Fitting a Nanobody to a MarR-Family Regulator: Problems and Solutions

How does a binder grip a surface that is greasy in the middle and charged around it? The target is a DNA-binding MarR family transcriptional regulator from Hyphomicrobiales, possibly one domain of it. Its site sets methionine and leucine side chains beside acidic residues, arginines and a short loop with exposed backbone. A good partner must fill the greasy part without stranding charge there, and match each charge at the edge with its opposite.

The binder is a nanobody, whose three variable loops (CDR1, CDR2 and CDR3) make most of the contacts. Every structure here is a computer model, and every verdict on binding is inferred from such models; nothing was measured. Residues are numbered sequentially along each chain.

Target sequence: MSHPCFCILLRQAARKTSSVYDNALAPLGINVAQFSTLRKIRRAGSISLTELAHLSELDRSTMGRNVKVLQRMGLIEPAVSDDHRETSVTLTAEGRDLVERGGPLWDQAQEEIEAKLGEDGVEQLQSLLRSLD

Starting binder, the first incumbent: EVQLVESGGGVVQPGGSLRLSCAASGSIFSGAVLAWYRQAPGKQRELVALIFPDGGTRSADSVKGRFTISRVNAKDTVYLQMNSLRPEDTALYYCYMNARIGSDYEEYWGQGTLVTVSS

Modelled complex:
Amino acid sequence: MSHPCFCILLRQAARKTSSVYDNALAPLGINVAQFSTLRKIRRAGSISLTELAHLSELDRSTMGRNVKVLQRMGLIEPAVSDDHRETSVTLTAEGRDLVERGGPLWDQAQEEIEAKLGEDGVEQLQSLLRSLD
Amino acid sequence: EVQLVESGGGVVQPGGSLRLSCAASGSIFSGAVLAWYRQAPGKQRELVALIFPDGGTRSADSVKGRFTISRVNAKDTVYLQMNSLRPEDTALYYCYMNARIGSDYEEYWGQGTLVTVSS
């Protein structure tokens, strides 16, 4: 009786849960990571790439590439910032509209995960993650 | 291999109309974000219009009311209907697609189709 590497097991759990959100968000043509990034920008109003990378726990170059894709999709645009040496971004009208339309789709994914896990499963997942700190 | 093939460019007089088409291969079209970009000589590439899988659209202010983007998923084709054309609309027009491949999204560009508006 053996079990898989715990790292592999957690990666499988992450893939399974991400698939639920990505499928729910498919009508918008974006994945859960992109939607999360857009929501962070909406909350800030205008945000530097350095701060956005920090909030997203990504390095600056990775965030730069992700932001360029979102710009090409017409969802974000450059913004004036207090730090003239650094690029800031804000949502376009279409980006704000997409985030608004995404809320109900995100809620559907949240409900699906809650149903799959049950009340006890949701609590256990949060407790499990705290134990890994 | 995914390819985007634009067509419908040409020479027209001011006030004229053209319809651009972009056909995609690879059966990844229906879930994609699609757009038209253009690049005039000496200028940066700029967004003209885009359309989301759910049918939402956006157009640049310079073309609102004159250009309409649409998609027909059954044909894997996105269109740009260009009306009331002006000389400043002269540019190379590129098809853009951002589509899901497995668990990732990938960007695709066409080679471009030339639109010339001249008096």
């Amino acid at each position: 009786m053996s079990h898989p590497c715990f790292c592999i097991l957690l990666r499988q759990a992450a893939r399974k849960t991400s698939s639920v959100y990505d499928n729910a968000l498919a009508p918008l043509g974006i994945n859960v990571a992109q939607f999360s990034t857009l929501r962070k920008i909406r909350r800030a109003g205008s945000i530097s790439l350095t701060e956005l990378a920090h909030l997203s726990e990504l390095d600056r170059s990775t965030m730069g590439r992700n932001v360029k894709v979102l710009q090409r999709m017409g969802l974000i645009e450059p913004a004036v910032s207090d730090d003239h040496r650094e690029t800031s971004v804000t949502l376009t009208a279409e980006g704000r509209d997409l985030v608004e339309r995404g809320g109900p789709l995100w809620d559907q994914a949240q409900e699906e995960i809650e149903a799959k896990l049950g009340e006890d499963g949701v609590e256990q997942l949060q407790s499990l993650l705290r134990s890994l700190d | 291999e995914v390819q985007l093939v634009e067509s419908g460019g040409g020479v027209v007089q001011p006030g004229g109309s053209l319809r651009l088409s972009c056909a995609a291969s690879g059966s990844i079209f229906s879930g994609a974000v699609l757009a038209w970009y253009r690049q005039a000589p000496g200028k940066q590439r700029e967004l003209v219009a885009l359309i989301f899988p759910d049918g939402g659209t956006r157009s640049a202010d310079s073309v609102k009311g004159r250009f309409t983007i649409s998609r027909v998923n059954a044909k894997d084709t996105v269109y740009l209907q260009m009306n009331s054309l002006r000389p400043e609309d002269t540019a190379l027009y590129y098809c853009y697609m951002n589509a899901r491949i497995g668990s990732d999204y990938e960007e695709y560009w066409g080679q471009g189709t030339l639109v010339t508006v001249s008096s």

Each variant below is compared with the incumbent, the best design so far.

1. Problem: Leu50, in the binder's CDR2, packs against target Met73. Consider Leu50→Arg. Does it raise, lower or preserve binding to the target? Solution: It lowers it, by prediction, and the incumbent stays. The model finds no position for Arg50 that it can trust. A likely reason is that a charged side chain is a poor substitute for a greasy one beside methionine.

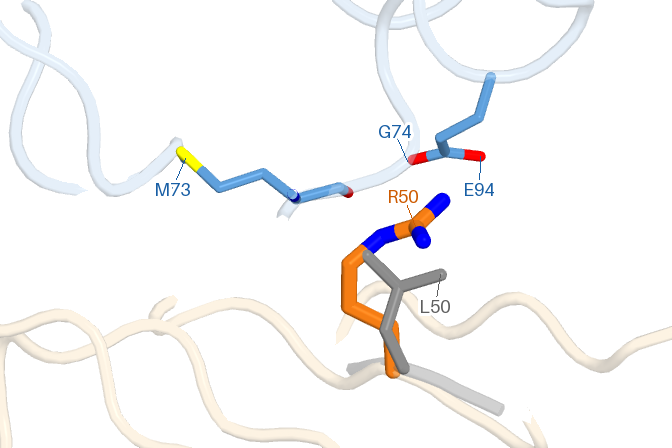
Leu50→Arg in close-up, with target residues Met73, Gly74 and Glu94; the old side chain is gray, the new one orange and the target blue. Dashes in these pictures mark polar contacts in a single prediction; the discussion ignores those that don't recur across predictions.

2. Problem: Phe52, also in CDR2, packs on target Leu75 and Leu98. Would the Phe52→Asn variant bind the target more weakly than the incumbent, or more strongly? Solution: More weakly, the prediction says, so Phe52 is kept. Asn52 has no reliably modelled position. Asparagine is smaller and polar, and probably offers the two leucines too little greasy surface.

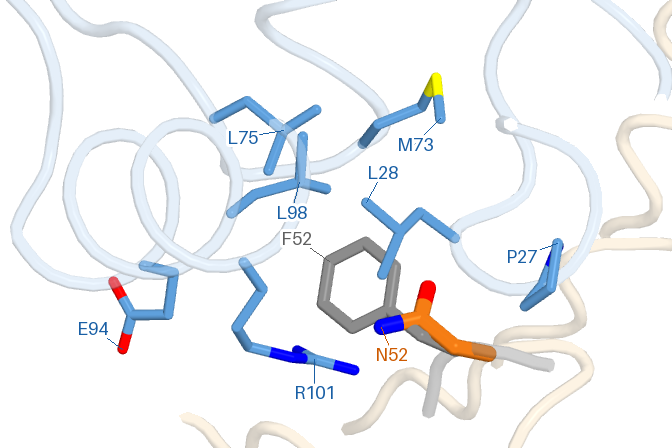
Phe52→Asn in close-up, with target residues including Leu75, Leu98 and Met73.

3. Problem: Val33, in CDR1, packs on target Gly29 and Met73. Is Val33→Ser harmful or helpful? Solution: Helpful, as far as the model can tell, and the variant becomes the new incumbent. Ser33 makes only slight contact with Leu28, Gly29 and Met73, so the contacts themselves do not explain the gain. Perhaps a smaller side chain eases the fit here.

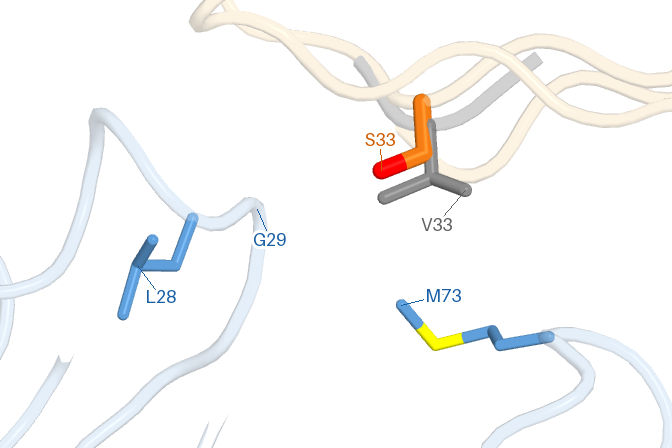
Val33→Ser in close-up, with target residues Leu28, Gly29 and Met73.

4. Problem: Arg100, in CDR3, packs on target Asp22 and hydrogen-bonds to Asn23. Does Arg100→Ala affect how the binder holds the target? Solution: It seems to: predicted binding weakens greatly, and the incumbent is unchanged. Ala100 has no dependable modelled placement. Alanine has neither the charge to suit an aspartate nor a polar group to offer Asn23, which probably accounts for much of the loss.

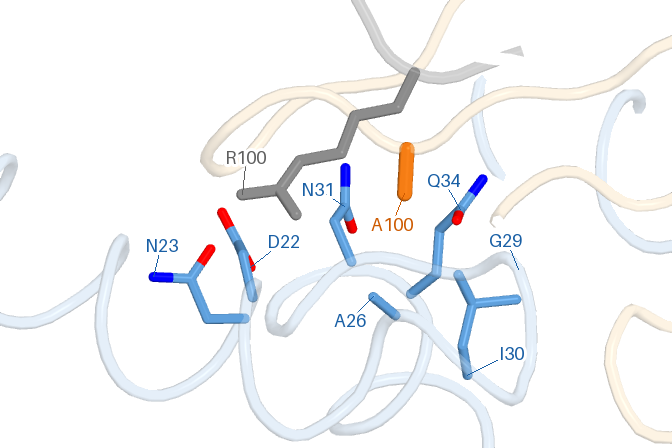
Arg100→Ala in close-up, with target residues including Asp22, Asn23 and Asn31.

5. Problem: Arg58, in CDR2, packs on target Glu94 and forms a salt bridge with Asp97. Is the Arg58→Asn variant a stronger binder? Solution: Yes, it is predicted to be stronger, and it takes over as incumbent. Asn58 still packs on Glu94, but the salt bridge is gone. The contacts would suggest a loss, so they leave this gain unexplained.

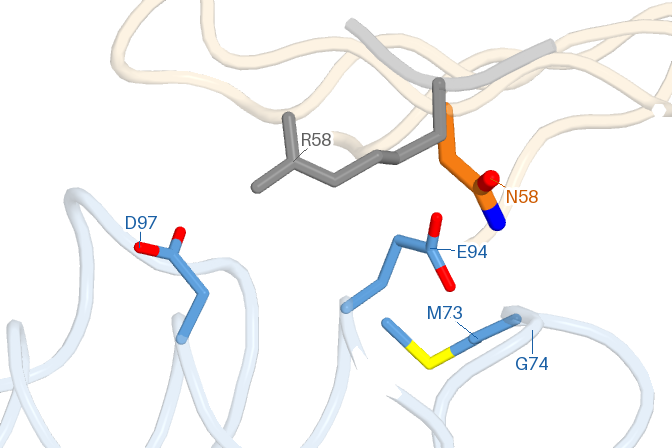
Arg58→Asn in close-up, with target residues Met73, Gly74, Glu94 and Asp97.

6. Problem: Tyr96, in CDR3, lies lightly against target Arg72 and Met73. Consider Tyr96→Arg. Does it raise, lower or preserve binding? Solution: It lowers it, and by a wide margin in the prediction; Tyr96 remains. The model cannot place Arg96 with confidence. The probable trouble is charge, since the substitution brings a second positive side chain close to Arg72.

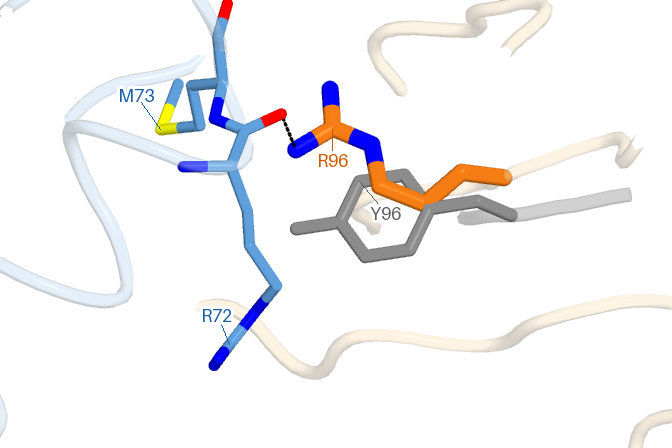
Tyr96→Arg in close-up, with target residues Arg72 and Met73.

7. Problem: Arg100 returns, still packing on target Asp22 and hydrogen-bonding to Asn23. Would the Arg100→Tyr variant, which keeps a large side chain, bind more strongly than the incumbent or more weakly? Solution: Much more weakly, according to the prediction, so Arg100 stays. Tyr100 has no trustworthy modelled position. Bulk alone does not seem to be enough; like alanine, tyrosine lacks the positive charge that suits Asp22.

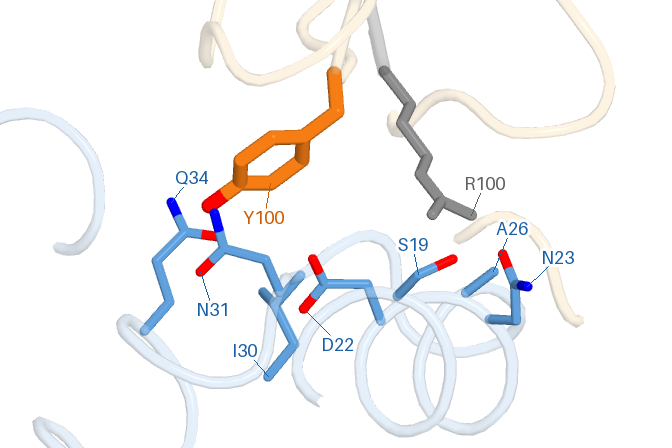
Arg100→Tyr in close-up, the variant laid onto the earlier design's pose, with target residues including Asp22, Asn23 and Asn31.

8. Problem: Ser103, in CDR3, uses its backbone to hydrogen-bond to target Asn31. Is Ser103→His harmful or helpful? Solution: Neither, apparently; the two designs are predicted to bind about equally, and the incumbent keeps its serine. His103 retains the backbone hydrogen bond, packs on Ser19 and adds a hydrogen bond to Asp22. Why these extra contacts bring no benefit is not clear from the model.

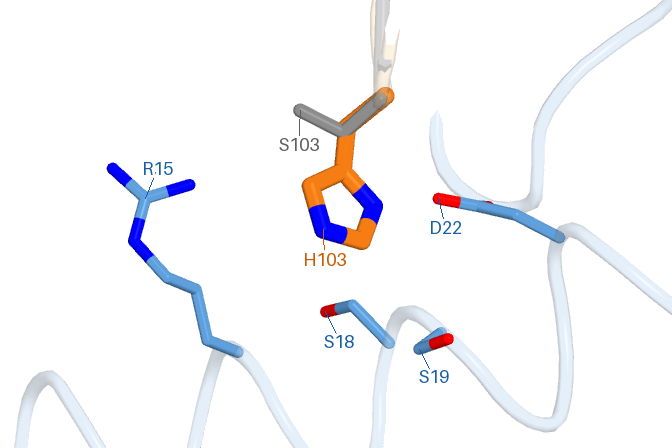
Ser103→His in close-up, with target residues Arg15, Ser18, Ser19 and Asp22.

9. Problem: Ser33 now sits in CDR1, only grazing target Leu28, Gly29 and Met73. Does Ser33→Met change how the binder holds the target? Solution: It seems to: predicted binding weakens, and Ser33 stays. Met33 does pack on Met73, but Leu50 moves its packing from Met73 to Glu94, Asn98 now packs on Met73, and Ser103 loses its backbone hydrogen bond to Asn31. The larger side chain may be crowding its neighbors.

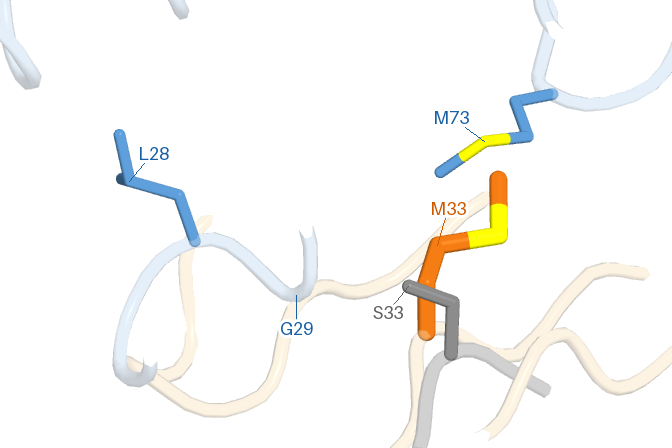
Ser33→Met in close-up, with target residues Leu28, Gly29 and Met73.

10. Problem: Phe52 packs on target Leu75 and Leu98. Is the Phe52→Trp variant, with a larger aromatic ring system, a stronger binder? Solution: No, it is predicted to be a much weaker one, and the incumbent holds. Trp52 keeps both leucine contacts and adds Met73, so lost contact cannot be the cause. Its extra bulk may fit poorly, though the contacts do not show this.

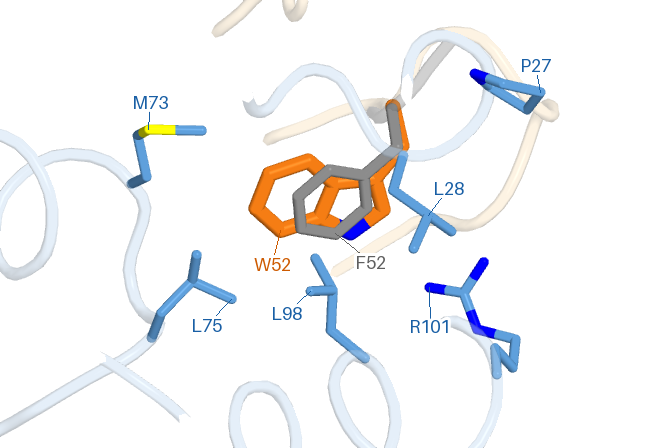
Phe52→Trp in close-up, with target residues including Met73, Leu75 and Leu98.

11. Problem: The same Phe52, against the same two leucines, can be altered more gently. Consider Phe52→Tyr, which adds one hydroxyl group. Does it raise, lower or preserve binding? Solution: It lowers it, in the model's estimate, and phenylalanine is retained. Tyr52 hydrogen-bonds to the backbone of Met73 and still packs on Leu75, but its packing on Leu98 is gone. The new polar contact probably does not repay the lost greasy one.

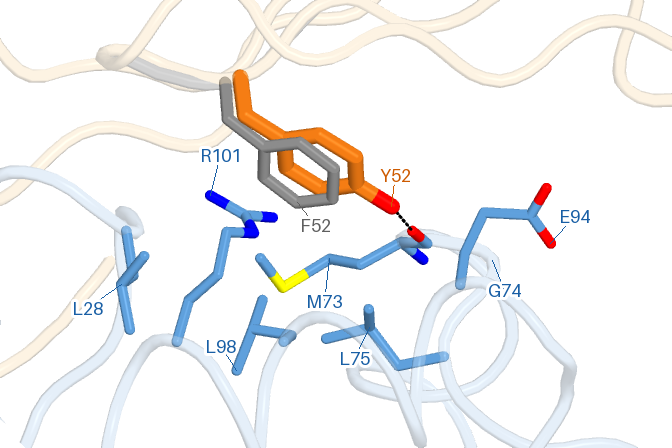
Phe52→Tyr in close-up, with target residues including Met73, Leu75 and Leu98.

12. Problem: Gly56, in CDR2, has no steady contact with the target. Would the Gly56→His variant bind more weakly than the incumbent, or more strongly? Solution: More strongly, the prediction suggests, and it becomes the new incumbent. His56 hydrogen-bonds to target Glu94 and Asp97 and packs on Arg101. A polar side chain that can carry positive charge plausibly suits this acidic pair.

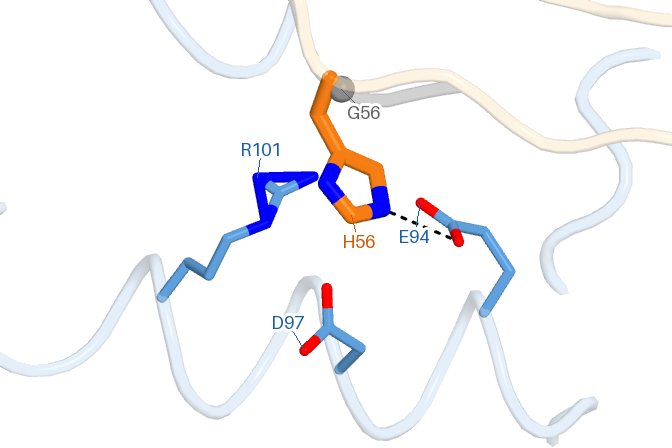
Gly56→His in close-up, with target residues Glu94, Asp97 and Arg101.

13. Problem: Glu107, late in CDR3, packs on target Val69 and Arg72 and forms a salt bridge with Arg72. Is Glu107→Arg harmful or helpful? Solution: Harmful, apparently, with a large predicted loss; Glu107 stays. Arg107 has no confidently modelled position. The likely reason is simple: the substitution replaces an attraction to Arg72 with a repulsion.

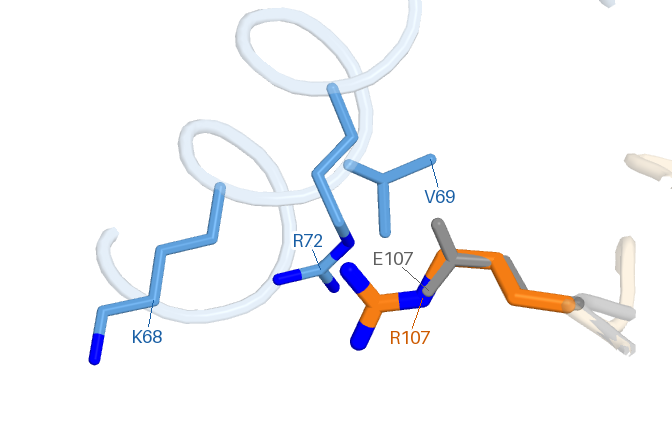
Glu107→Arg in close-up, the variant laid onto the earlier design's pose, with target residues Lys68, Val69 and Arg72.

14. Problem: Asn98, in CDR3, lightly touches target Gly29, Val69 and Met73. Does Asn98→Lys affect how the binder holds the target? Solution: It seems to: predicted binding falls sharply, and the incumbent is kept. Yet Lys98 hydrogen-bonds to Gln34 and to the backbone of Gly29, and packs on Val69 and Met73. Elsewhere, Phe52 gains packing on Met73 while Glu107 loses its packing on Arg72. Placing a charge beside greasy residues may cost more than the new contacts return.

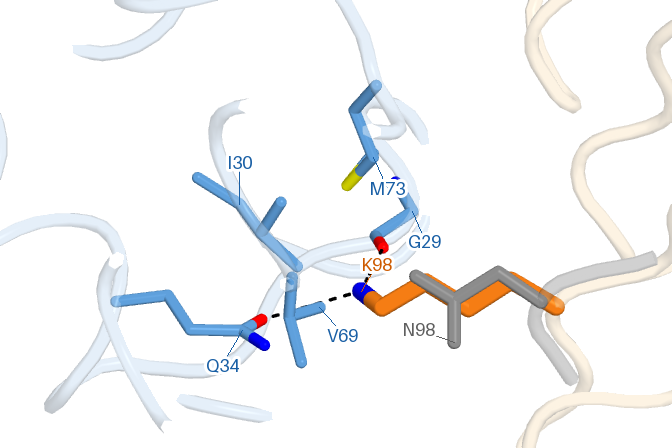
Asn98→Lys in close-up, with target residues including Gly29, Gln34, Val69 and Met73.

15. Problem: In the incumbent, Phe52 packs on target Glu94 as well as Leu75 and Leu98. Is the Phe52→Thr variant a stronger binder? Solution: No, it is predicted to be far weaker, and Phe52 remains. Thr52 makes no steady contact with the target. It is probably too small to cover the surface that phenylalanine fills.

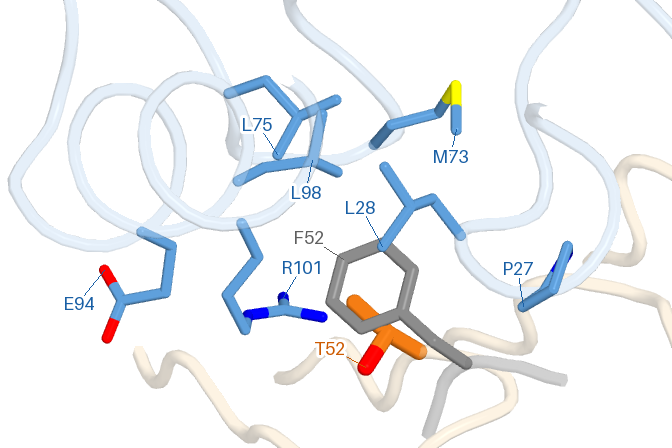
Phe52→Thr in close-up, with target residues including Leu75, Glu94 and Leu98.

16. Problem: Asn58, in CDR2, packs on target Glu94. Consider Asn58→Thr, another small, uncharged polar residue. Does it raise, lower or preserve binding? Solution: It roughly preserves it, by prediction, and the incumbent keeps Asn58. Thr58 packs on Glu94 just as asparagine does, which fits the even result.

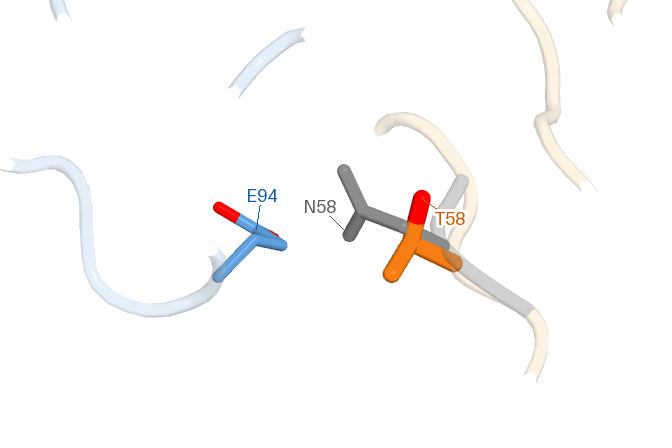
Asn58→Thr in close-up, with target residue Glu94.

17. Problem: Tyr105, in CDR3, packs on target Gly29, Ile30 and Asn31 and hydrogen-bonds to the backbone of Ile30. Would the Tyr105→Val variant bind more strongly than the incumbent, or more weakly? Solution: More weakly, in all likelihood, the model indicates, so Tyr105 stays. Val105 only skims Asn31, Gln34 and Val69. Nearby, Arg100 exchanges its hydrogen bond to Asn23 for one to the backbone of Asp22, and Tyr37 loses its packing on Arg72. Valine is smaller and has no hydroxyl, so it probably cannot replace tyrosine's packing or its hydrogen bond.

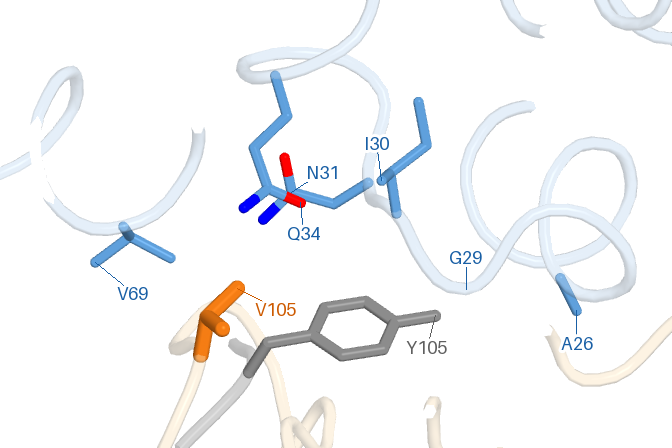
Tyr105→Val in close-up, with target residues including Gly29, Ile30, Asn31 and Gln34.

The best design overall is therefore the incumbent that carries Val33→Ser, Arg58→Asn and Gly56→His. It is predicted to bind far better than the starting binder, and its modelled interface is confident.

Final binder: EVQLVESGGGVVQPGGSLRLSCAASGSIFSGASLAWYRQAPGKQRELVALIFPDGHTNSADSVKGRFTISRVNAKDTVYLQMNSLRPEDTALYYCYMNARIGSDYEEYWGQGTLVTVSS

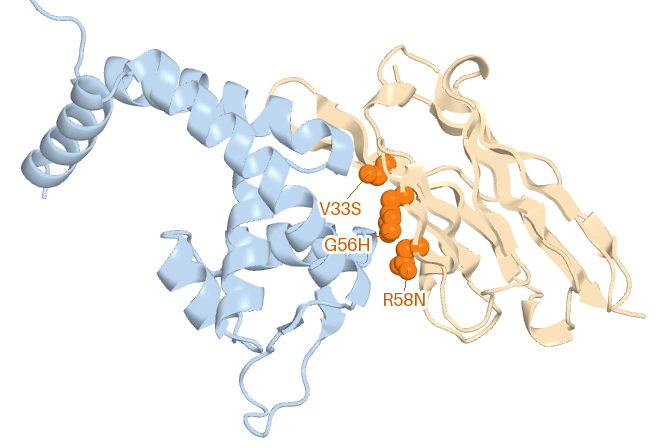
The whole final complex, with the target pale blue, the binder pale orange and the side chains that differ from the start shown as orange spheres.

What does this target want from a binder? The predictions favor a greasy center in CDR2. Position 52 wants phenylalanine itself: asparagine, threonine, tyrosine and tryptophan all score as losses there, even when contacts are kept or gained. Position 50 favors leucine over arginine beside Met73.

Around that center, charge should be matched. The predictions favor arginine at position 100, near Asp22 and Asn23, and glutamate at 107, facing Arg72. They disfavor arginine at 96, also near Arg72, and lysine at 98. Position 105 favors tyrosine over valine, for packing on the 29–31 loop and bonding to its backbone.

Some positions ask for restraint. At 33, small serine is favored over valine and methionine. At 58, asparagine is favored over arginine and threonine does about as well, although the contacts do not say why losing a salt bridge should help. Histidine at 56 is favored over glycine, probably for its reach to Glu94 and Asp97. Position 103 appears tolerant, since its backbone makes the bond that serine and histidine share.

The broader lesson is that added contacts are not a promise of better binding: Trp52 and Lys98 both gain some, and both are predicted to be much worse.